# Fitting a nanobody to an integron cassette protein

A tryptophan sits on a helix of this bacterial integron cassette protein, offering a binder its broad aromatic ring. Just before it, a loop carries a glutamate and a lysine side by side.

Target: MKSLKRGKNTSKLEVTNISQHGFWILLSGKEYFLPFEKFPWFKNASIADLTNIKLLHKTHLYWPTLDVDLSTNIIENPENYKLIAS

Starting nanobody: QVQLVESGGGLVQAGGSLRLSCAASGFTFSIDVMAWYRQAPGKEREWVAAILVETDKTKYADSVKGRFTISRDNAKNTVYLQMNSLKPEDTAVYYCYVWAGRPYWGQGTQVTVSA

Co-folded model of the target and the binder:
């Protein structure tokens, strides 16, 4: 019971790293980089704001305290996919 | 060849309005984000407003929220910035910005707001 719920929670969505250039999210086992150059509305957000993230309808990322809604399609970047970790 | 063609800048009295336009052409990657930045003399360039092309959702810097409106024309790949209730502190060079695989910048258009 507890391990199944924990497994679901750990595999869905979280912010994993924040730097001066952007931040990383883990979504369904894949890591995506969201650069502040592409998404400038995140640059001045607090760590609490950035890490408060939800997945809606399996297709949208929502940050409630920032009122930001991004389609999962927009975070898919051909350059980021080409940088697959070896 | 990639081009960002800006227009609509000028001199306006405080409380007035201006509408900036930026026509984007020649892109080989899909445009994901269109935005406006500005740079006042002696200051760093700052983000003003952005629109997500896929969804047309918009975001604004706190300093312009409620006064500026970003929009675009889907058929023309043109982004607009409607600037209302202008203040002297809005005086800057305004830059069109496009993300299409990487950032692209326009040459800038001057907006001057007199007291």
């Amino acid at each position: 019971m507890k391990s199944l719920k924990r497994g679901k929670n750990t595999s869905k969505l979280e912010v994993t790293n924040i730097s001066q250039h952007g931040f990383w999210i883990l979504l369904s086992g894949k890591e995506y980089f969201l650069p502040f150059e592409k998404f400038p509305w995140f640059k001045n957000a607090s760590i609490a704001d950035l890490t408060n993230i939800k997945l809606l309808h399996k297709t949208h990322l929502y940050w409630p305290t920032l009122d930001v809604d991004l389609s999962t399609n927009i975070i898919e970047n051909p350059e980021n996919y080409k940088l697959i970790a070896s | 060849q990639v081009q960002l063609v800006e227009s609509g800048g000028g001199l306006v009295q405080a409380g007035g309005s201006l509408r900036l336009s930026c026509a984007a052409s020649g892109f080989t990657f899909s445009i994901d984000v269109m935005a406006w930045y500005r740079q006042a003399p002696g200051k760093e360039r700052e983000w003003v407003a952005a629109i997500l092309v896929e969804t047309d959702k918009t975001k604004y810097a706190d300093s312009v929220k409620g006064r500026f409106t970003i929009s675009r024309d889907n058929a023309k790949n043109t982004v607009y910035l409607q600037m209302n209730s202008l203040k002297p502190e809005d005086t800057a060079v305004y830059y069109c910005y496009v993300w299409a695989g990487r950032p692209y910048w326009g040459q800038g258009t001057q907006v001057t707001v007199s007291a």

The nanobody initially surrounds that tryptophan, target Trp41, with framework Trp47 and residues of CDR2, its second binding loop. CDR1 and CDR3 meet the target's charged pair, Glu37 and Lys38.

Each step makes swaps in the reference, the best design so far. All structures and effects on binding here are computed, so treat them as plausible estimates rather than measurements.

## Around the target's Lys38 and Trp41

Step 1: What do S30D, V33L and D56G do?

Prediction: Computed binding drops sharply. Binder Val33 only grazes target Lys38 and Ile74, while the other two positions have no steady partner. The variant cannot be placed reliably, and these sparse contacts do not explain why.

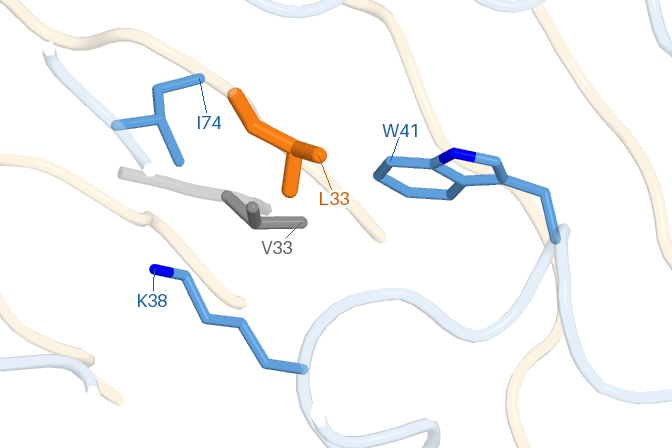
V33L beside target Lys38, Trp41 and Ile74, with the old side chain gray, the new one orange and target residues blue. Throughout, dashed lines are the polar contacts of just the one model drawn; the text counts only contacts that most of the models share.

Step 2: How do D32E and E54N fare?

Prediction: They rank far worse, with no dependable pose. Binder Asp32 forms a salt bridge with target Lys38 and packs against Ile74, whereas binder Glu54 just brushes target Ser71 and Asn73. Glutamate keeps the charge at 32, so its extra length may matter, though either swap could be responsible.

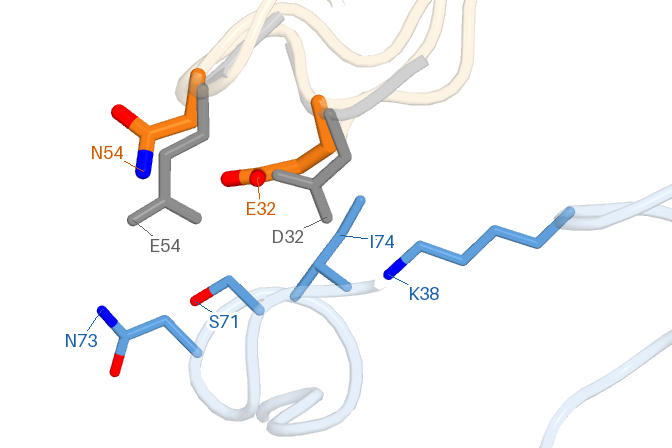
D32E and E54N with target Lys38, Ser71, Asn73 and Ile74.

Step 3: What about Y97F and W99I in CDR3?

Prediction: The pair comes out behind, and the pose shifts. Lacking tyrosine's hydroxyl, binder Phe97 loses the hydrogen bond to target Glu37's backbone and rests against Lys38. Binder position 99 moves from target Glu37 and Lys38 to Phe39 and Ile74. Despite new contacts elsewhere, binder Asp32 loses its salt bridge.

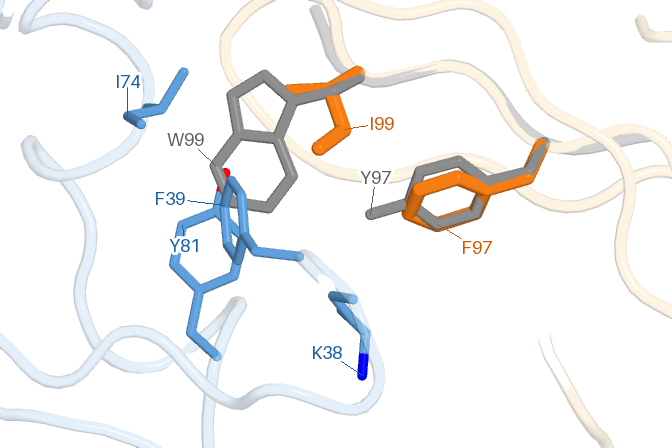
Y97F and W99I with target Lys38, Phe39, Ile74 and Tyr81.

Step 4: What follows from D32M and L52I?

Prediction: The swaps are strongly deleterious in the model, leaving no convincing pose. Methionine removes the charge facing target Lys38. Isoleucine branches closer to the backbone than binder Leu52, which may disturb packing against target Trp41 and Leu70.

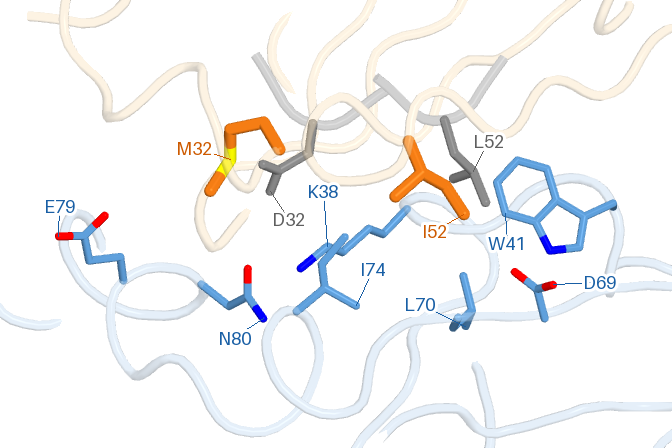
D32M and L52I near target Lys38, Trp41, Leu70 and Ile74.

Step 5: Where do A50Y, K59R and Y97H land?

Prediction: Far behind, without a settled position. Binder Ala50 and Lys59 both lie against target Trp41 in the reference, and binder Lys59 and Tyr97 hydrogen-bond to the target's backbone. Tyrosine may be too bulky for alanine's space, but the swaps cannot be separated.

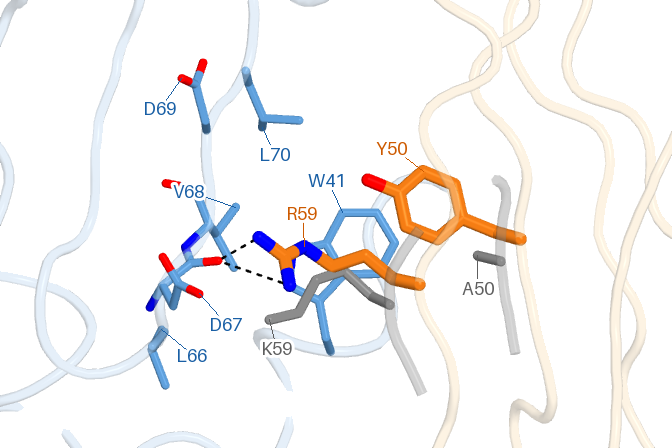
A50Y and K59R with target Trp41 and Leu66 through Leu70.

Step 6: And D32A with W99L?

Prediction: Computed binding falls steeply, and no reliable pose emerges. Alanine cannot form the salt bridge to target Lys38, and leucine offers less surface than binder Trp99 spreads over target Glu37 and Lys38.

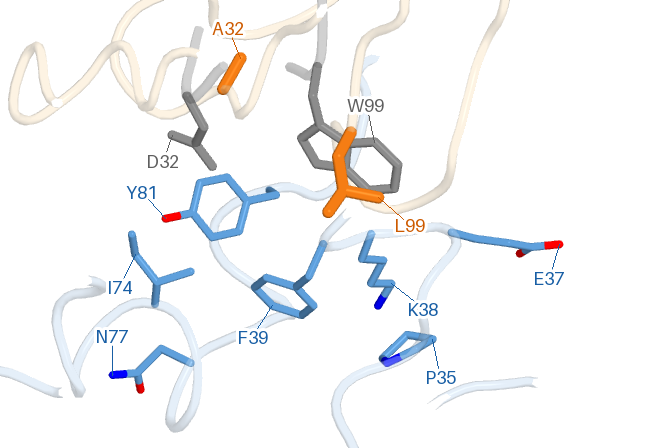
D32A and W99L near target Glu37, Lys38 and Ile74.

## CDR1 and its partners across the interface

Step 7: What happens with F29Y and Y97H?

Prediction: The design ranks better and becomes the reference, carrying both swaps forward. Binder Tyr29 reaches target Tyr81 and Lys82, where phenylalanine had no steady contact. Binder His97 trades a backbone hydrogen bond for packing and a hydrogen bond with target Glu37 itself, plausibly because a ring NH suits a carboxylate. Binder Tyr37 and Trp105 also gain hydrogen bonds to that residue. Either swap could drive the gain.

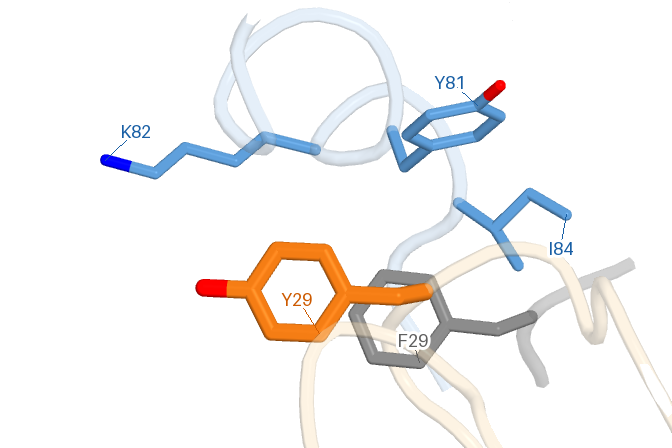
F29Y with target Tyr81, Lys82 and Ile84.

Step 8: How do S30D, V33T and A50S compare?

Prediction: They rank much worse, in a shifted pose. Binder Ser50 still touches target Trp41, but binder Thr33 gives up the contact valine makes there in the reference. Binder position 30 loses only a glancing touch. Added polarity may suit the aromatic ring poorly.

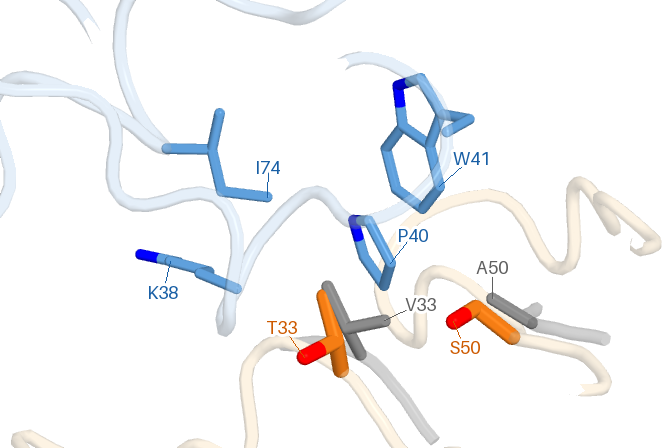
V33T and A50S with target Lys38, Pro40, Trp41 and Ile74.

Step 9: What comes of F27Y, S30N and D32L?

Prediction: Much weaker binding is expected, and the placement is uncertain. Binder positions 27 and 30 have little or no contact to lose, so suspicion falls on leucine, which resembles aspartate in shape but cannot pair with the charge of target Lys38.

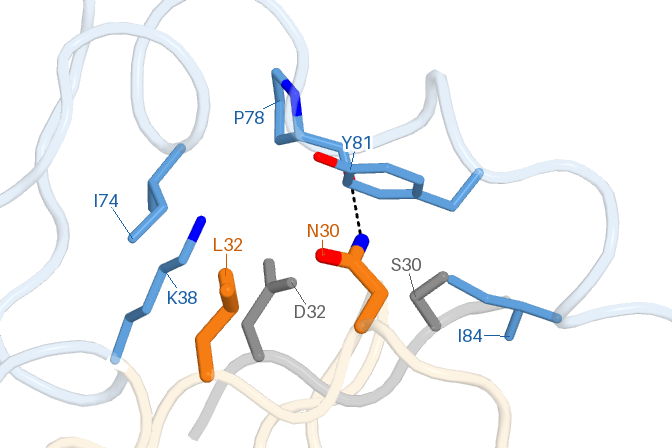
D32L and S30N near target Lys38, Ile74, Tyr81 and Ile84.

Step 10: What about D32Y, L52T and P103L?

Prediction: The trio comes out far behind, with no trustworthy pose. It alters three contacts at once: binder Asp32 with target Lys38, binder Leu52 with target Trp41 and Leu70, and binder Pro103 with target Glu37.

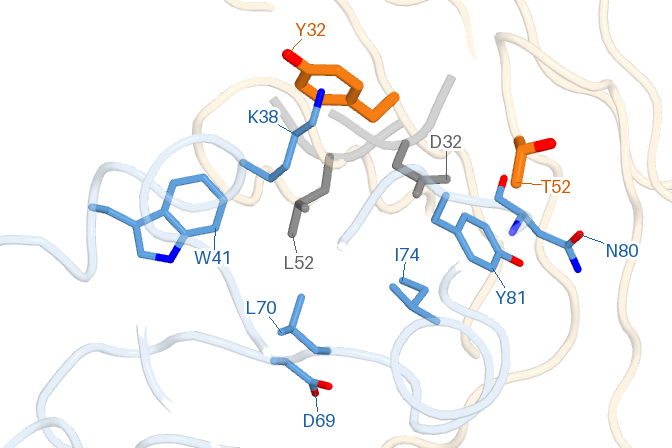
D32Y and L52T near target Lys38, Trp41, Leu70 and Ile74.

Step 11: How does P103L do alongside F27E?

Prediction: Computed binding goes far down. Binder position 27 still has no steady partner, while binder Leu103 only skims target Glu37. Binder His97 loses hold of that glutamate, and binder Asp32 cedes its packing on target Lys38 to binder Val33. Proline's rigid ring may help shape CDR3.

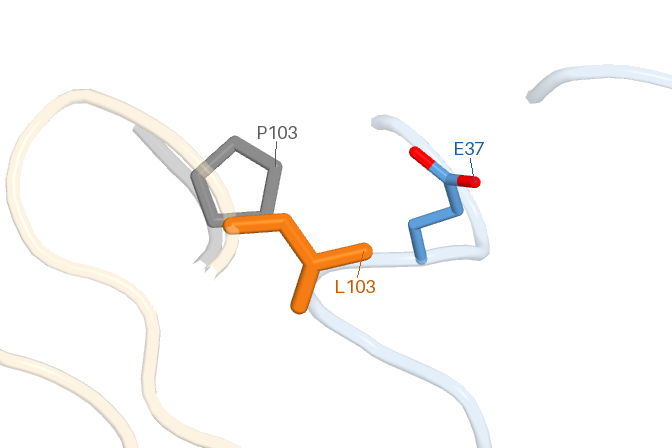
P103L beside target Glu37.

## CDR2 and the target's strand

Step 12: What do Y29A, D32Y and K59V bring?

Prediction: A far worse ranking and no clear pose. The swaps remove the ring facing target Tyr81, the charge facing target Lys38, and the lysine that bonds to target Asp67's backbone. Any of these losses could matter.

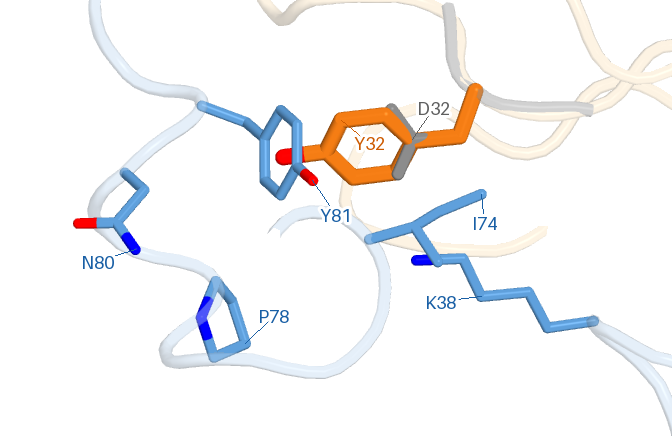
D32Y near target Lys38, Ile74 and Tyr81.

Step 13: How do D32M and L52T fare together?

Prediction: They are strongly deleterious in the model, and the pose is unresolved. Methionine cannot keep the salt bridge to target Lys38, and threonine is shorter and more polar than the leucine resting on target Trp41 and Leu70.

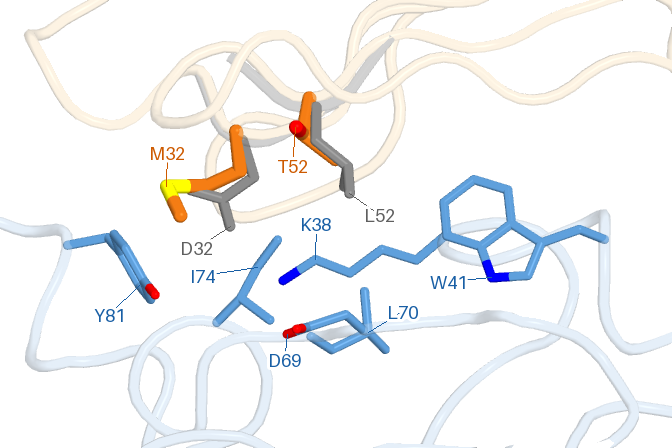
D32M and L52T near target Lys38, Trp41, Leu70 and Ile74.

Step 14: Where do Y29S, S30N and K59Y land?

Prediction: They come out ahead, and all three join the reference. Binder Tyr59 packs against target Trp41 and Val68, a hydrophobic surface that plausibly suits a ring. Binder Lys57 takes over the hydrogen bond to target Asp67's backbone and adds a salt bridge to that residue. Binder Ser29 and Asn30 make no steady contact, so the gain comes despite losing Tyr29's packing. K59Y is a likely contributor, though it is not isolated.

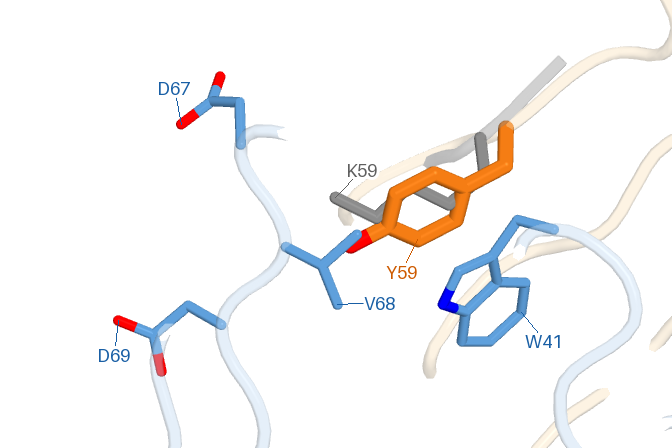
K59Y with target Trp41, Asp67, Val68 and Asp69.

## CDR3 and the target's charged loop

Step 15: What happens with A50N, Y59M and W99K?

Prediction: Computed binding plunges, with no credible pose. Binder Trp99 covers target Pro35, Glu37, Lys38 and Tyr81, a spread that slender lysine is unlikely to match. The other swaps add polarity and remove a ring beside target Trp41.

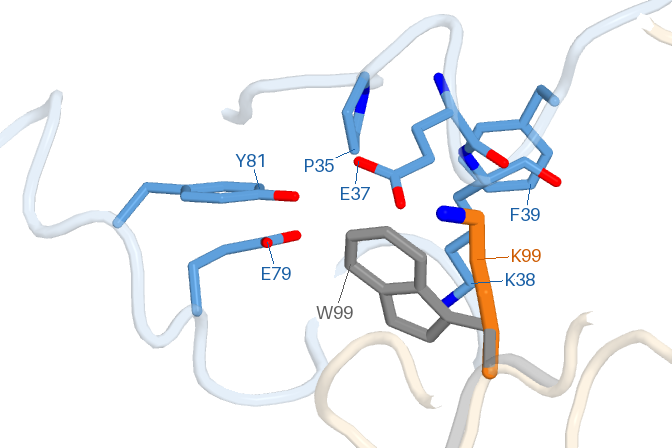
W99K near target Pro35, Glu37, Lys38 and Tyr81.

Step 16: What if N30S, Y59K and H97Y restore three starting residues?

Prediction: The design ranks far worse. Binder Lys59 still packs against target Trp41 and Val68 and regains backbone hydrogen bonds, while binder Lys57 loses its own. Binder Tyr97 reaches only the backbone of target Glu37. Binder Val33 and Trp99 also slip off target Trp41 and Pro35, respectively, suggesting a looser fit overall.

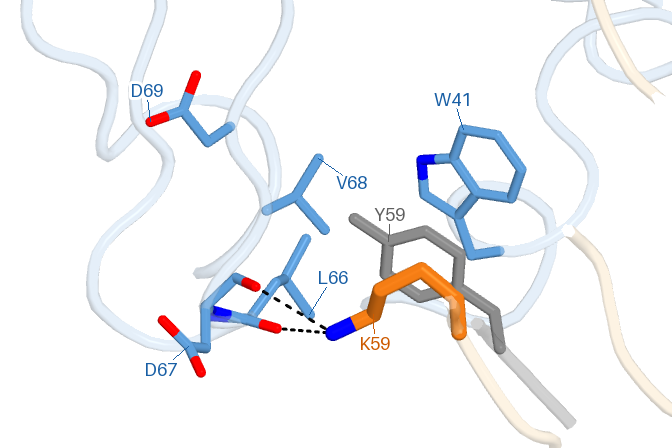
Y59K with target Trp41 and Leu66 through Asp69.

Step 17: How do D32P and H97L compare?

Prediction: Much weaker binding is expected, and the pose moves. Binder Pro32 touches target Ile74 and Tyr81 but forms no salt bridge. Binder Leu97 has no steady partner, and binder Trp105 loses its hydrogen bond to target Glu37. New packing on target Leu83 apparently cannot compensate.

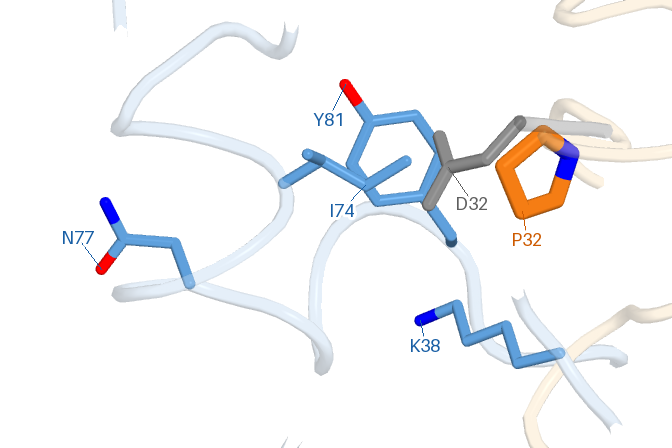
D32P with target Lys38, Ile74, Asn77 and Tyr81.

## The whole interface

The best design comes from step 14 and differs from the start by F29S, S30N, K59Y and Y97H. It ranks far better than the start, and its predicted interface is moderately confident.

Final nanobody: QVQLVESGGGLVQAGGSLRLSCAASGFTSNIDVMAWYRQAPGKEREWVAAILVETDKTYYADSVKGRFTISRDNAKNTVYLQMNSLKPEDTAVYYCHVWAGRPYWGQGTQVTVSA

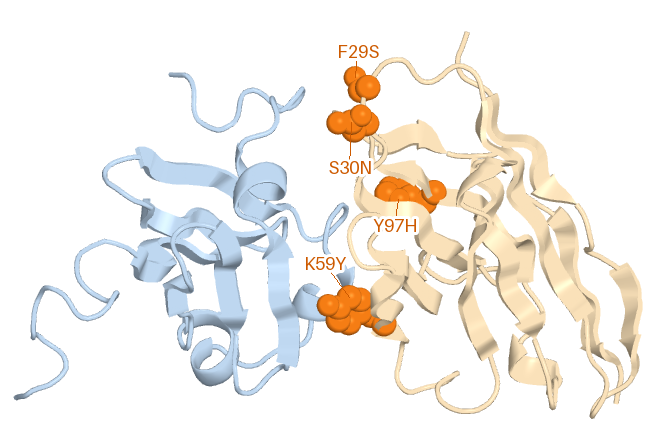
The final complex, with the target pale blue, the binder pale orange and side chains that differ from the start as orange spheres.

No swap is tested alone, so each position's preference is an inference. Around target Trp41, Val68 and Leu70, the predictions favor a largely hydrophobic cover: binder Val33, Trp47, a small Ala50, Leu52 and an aromatic Tyr59. Beside it, binder Lys57 supplies a positive charge for target Asp67.

At the charged loop, they favor a short acid, binder Asp32, opposite target Lys38. For target Glu37 they favor hydrogen-bond donors, binder His97 and Trp105 for the side chain and Tyr37 for the backbone, with packing from the binder's broad Trp99 and rigid Pro103.

The predictions argue against replacing binder Asp32, since every variant that does so falls far behind. They also disfavor combinations that shrink binder Trp99, replace Leu52 or Pro103, add bulk or polarity at 50, or leave 97 unable to form a hydrogen bond.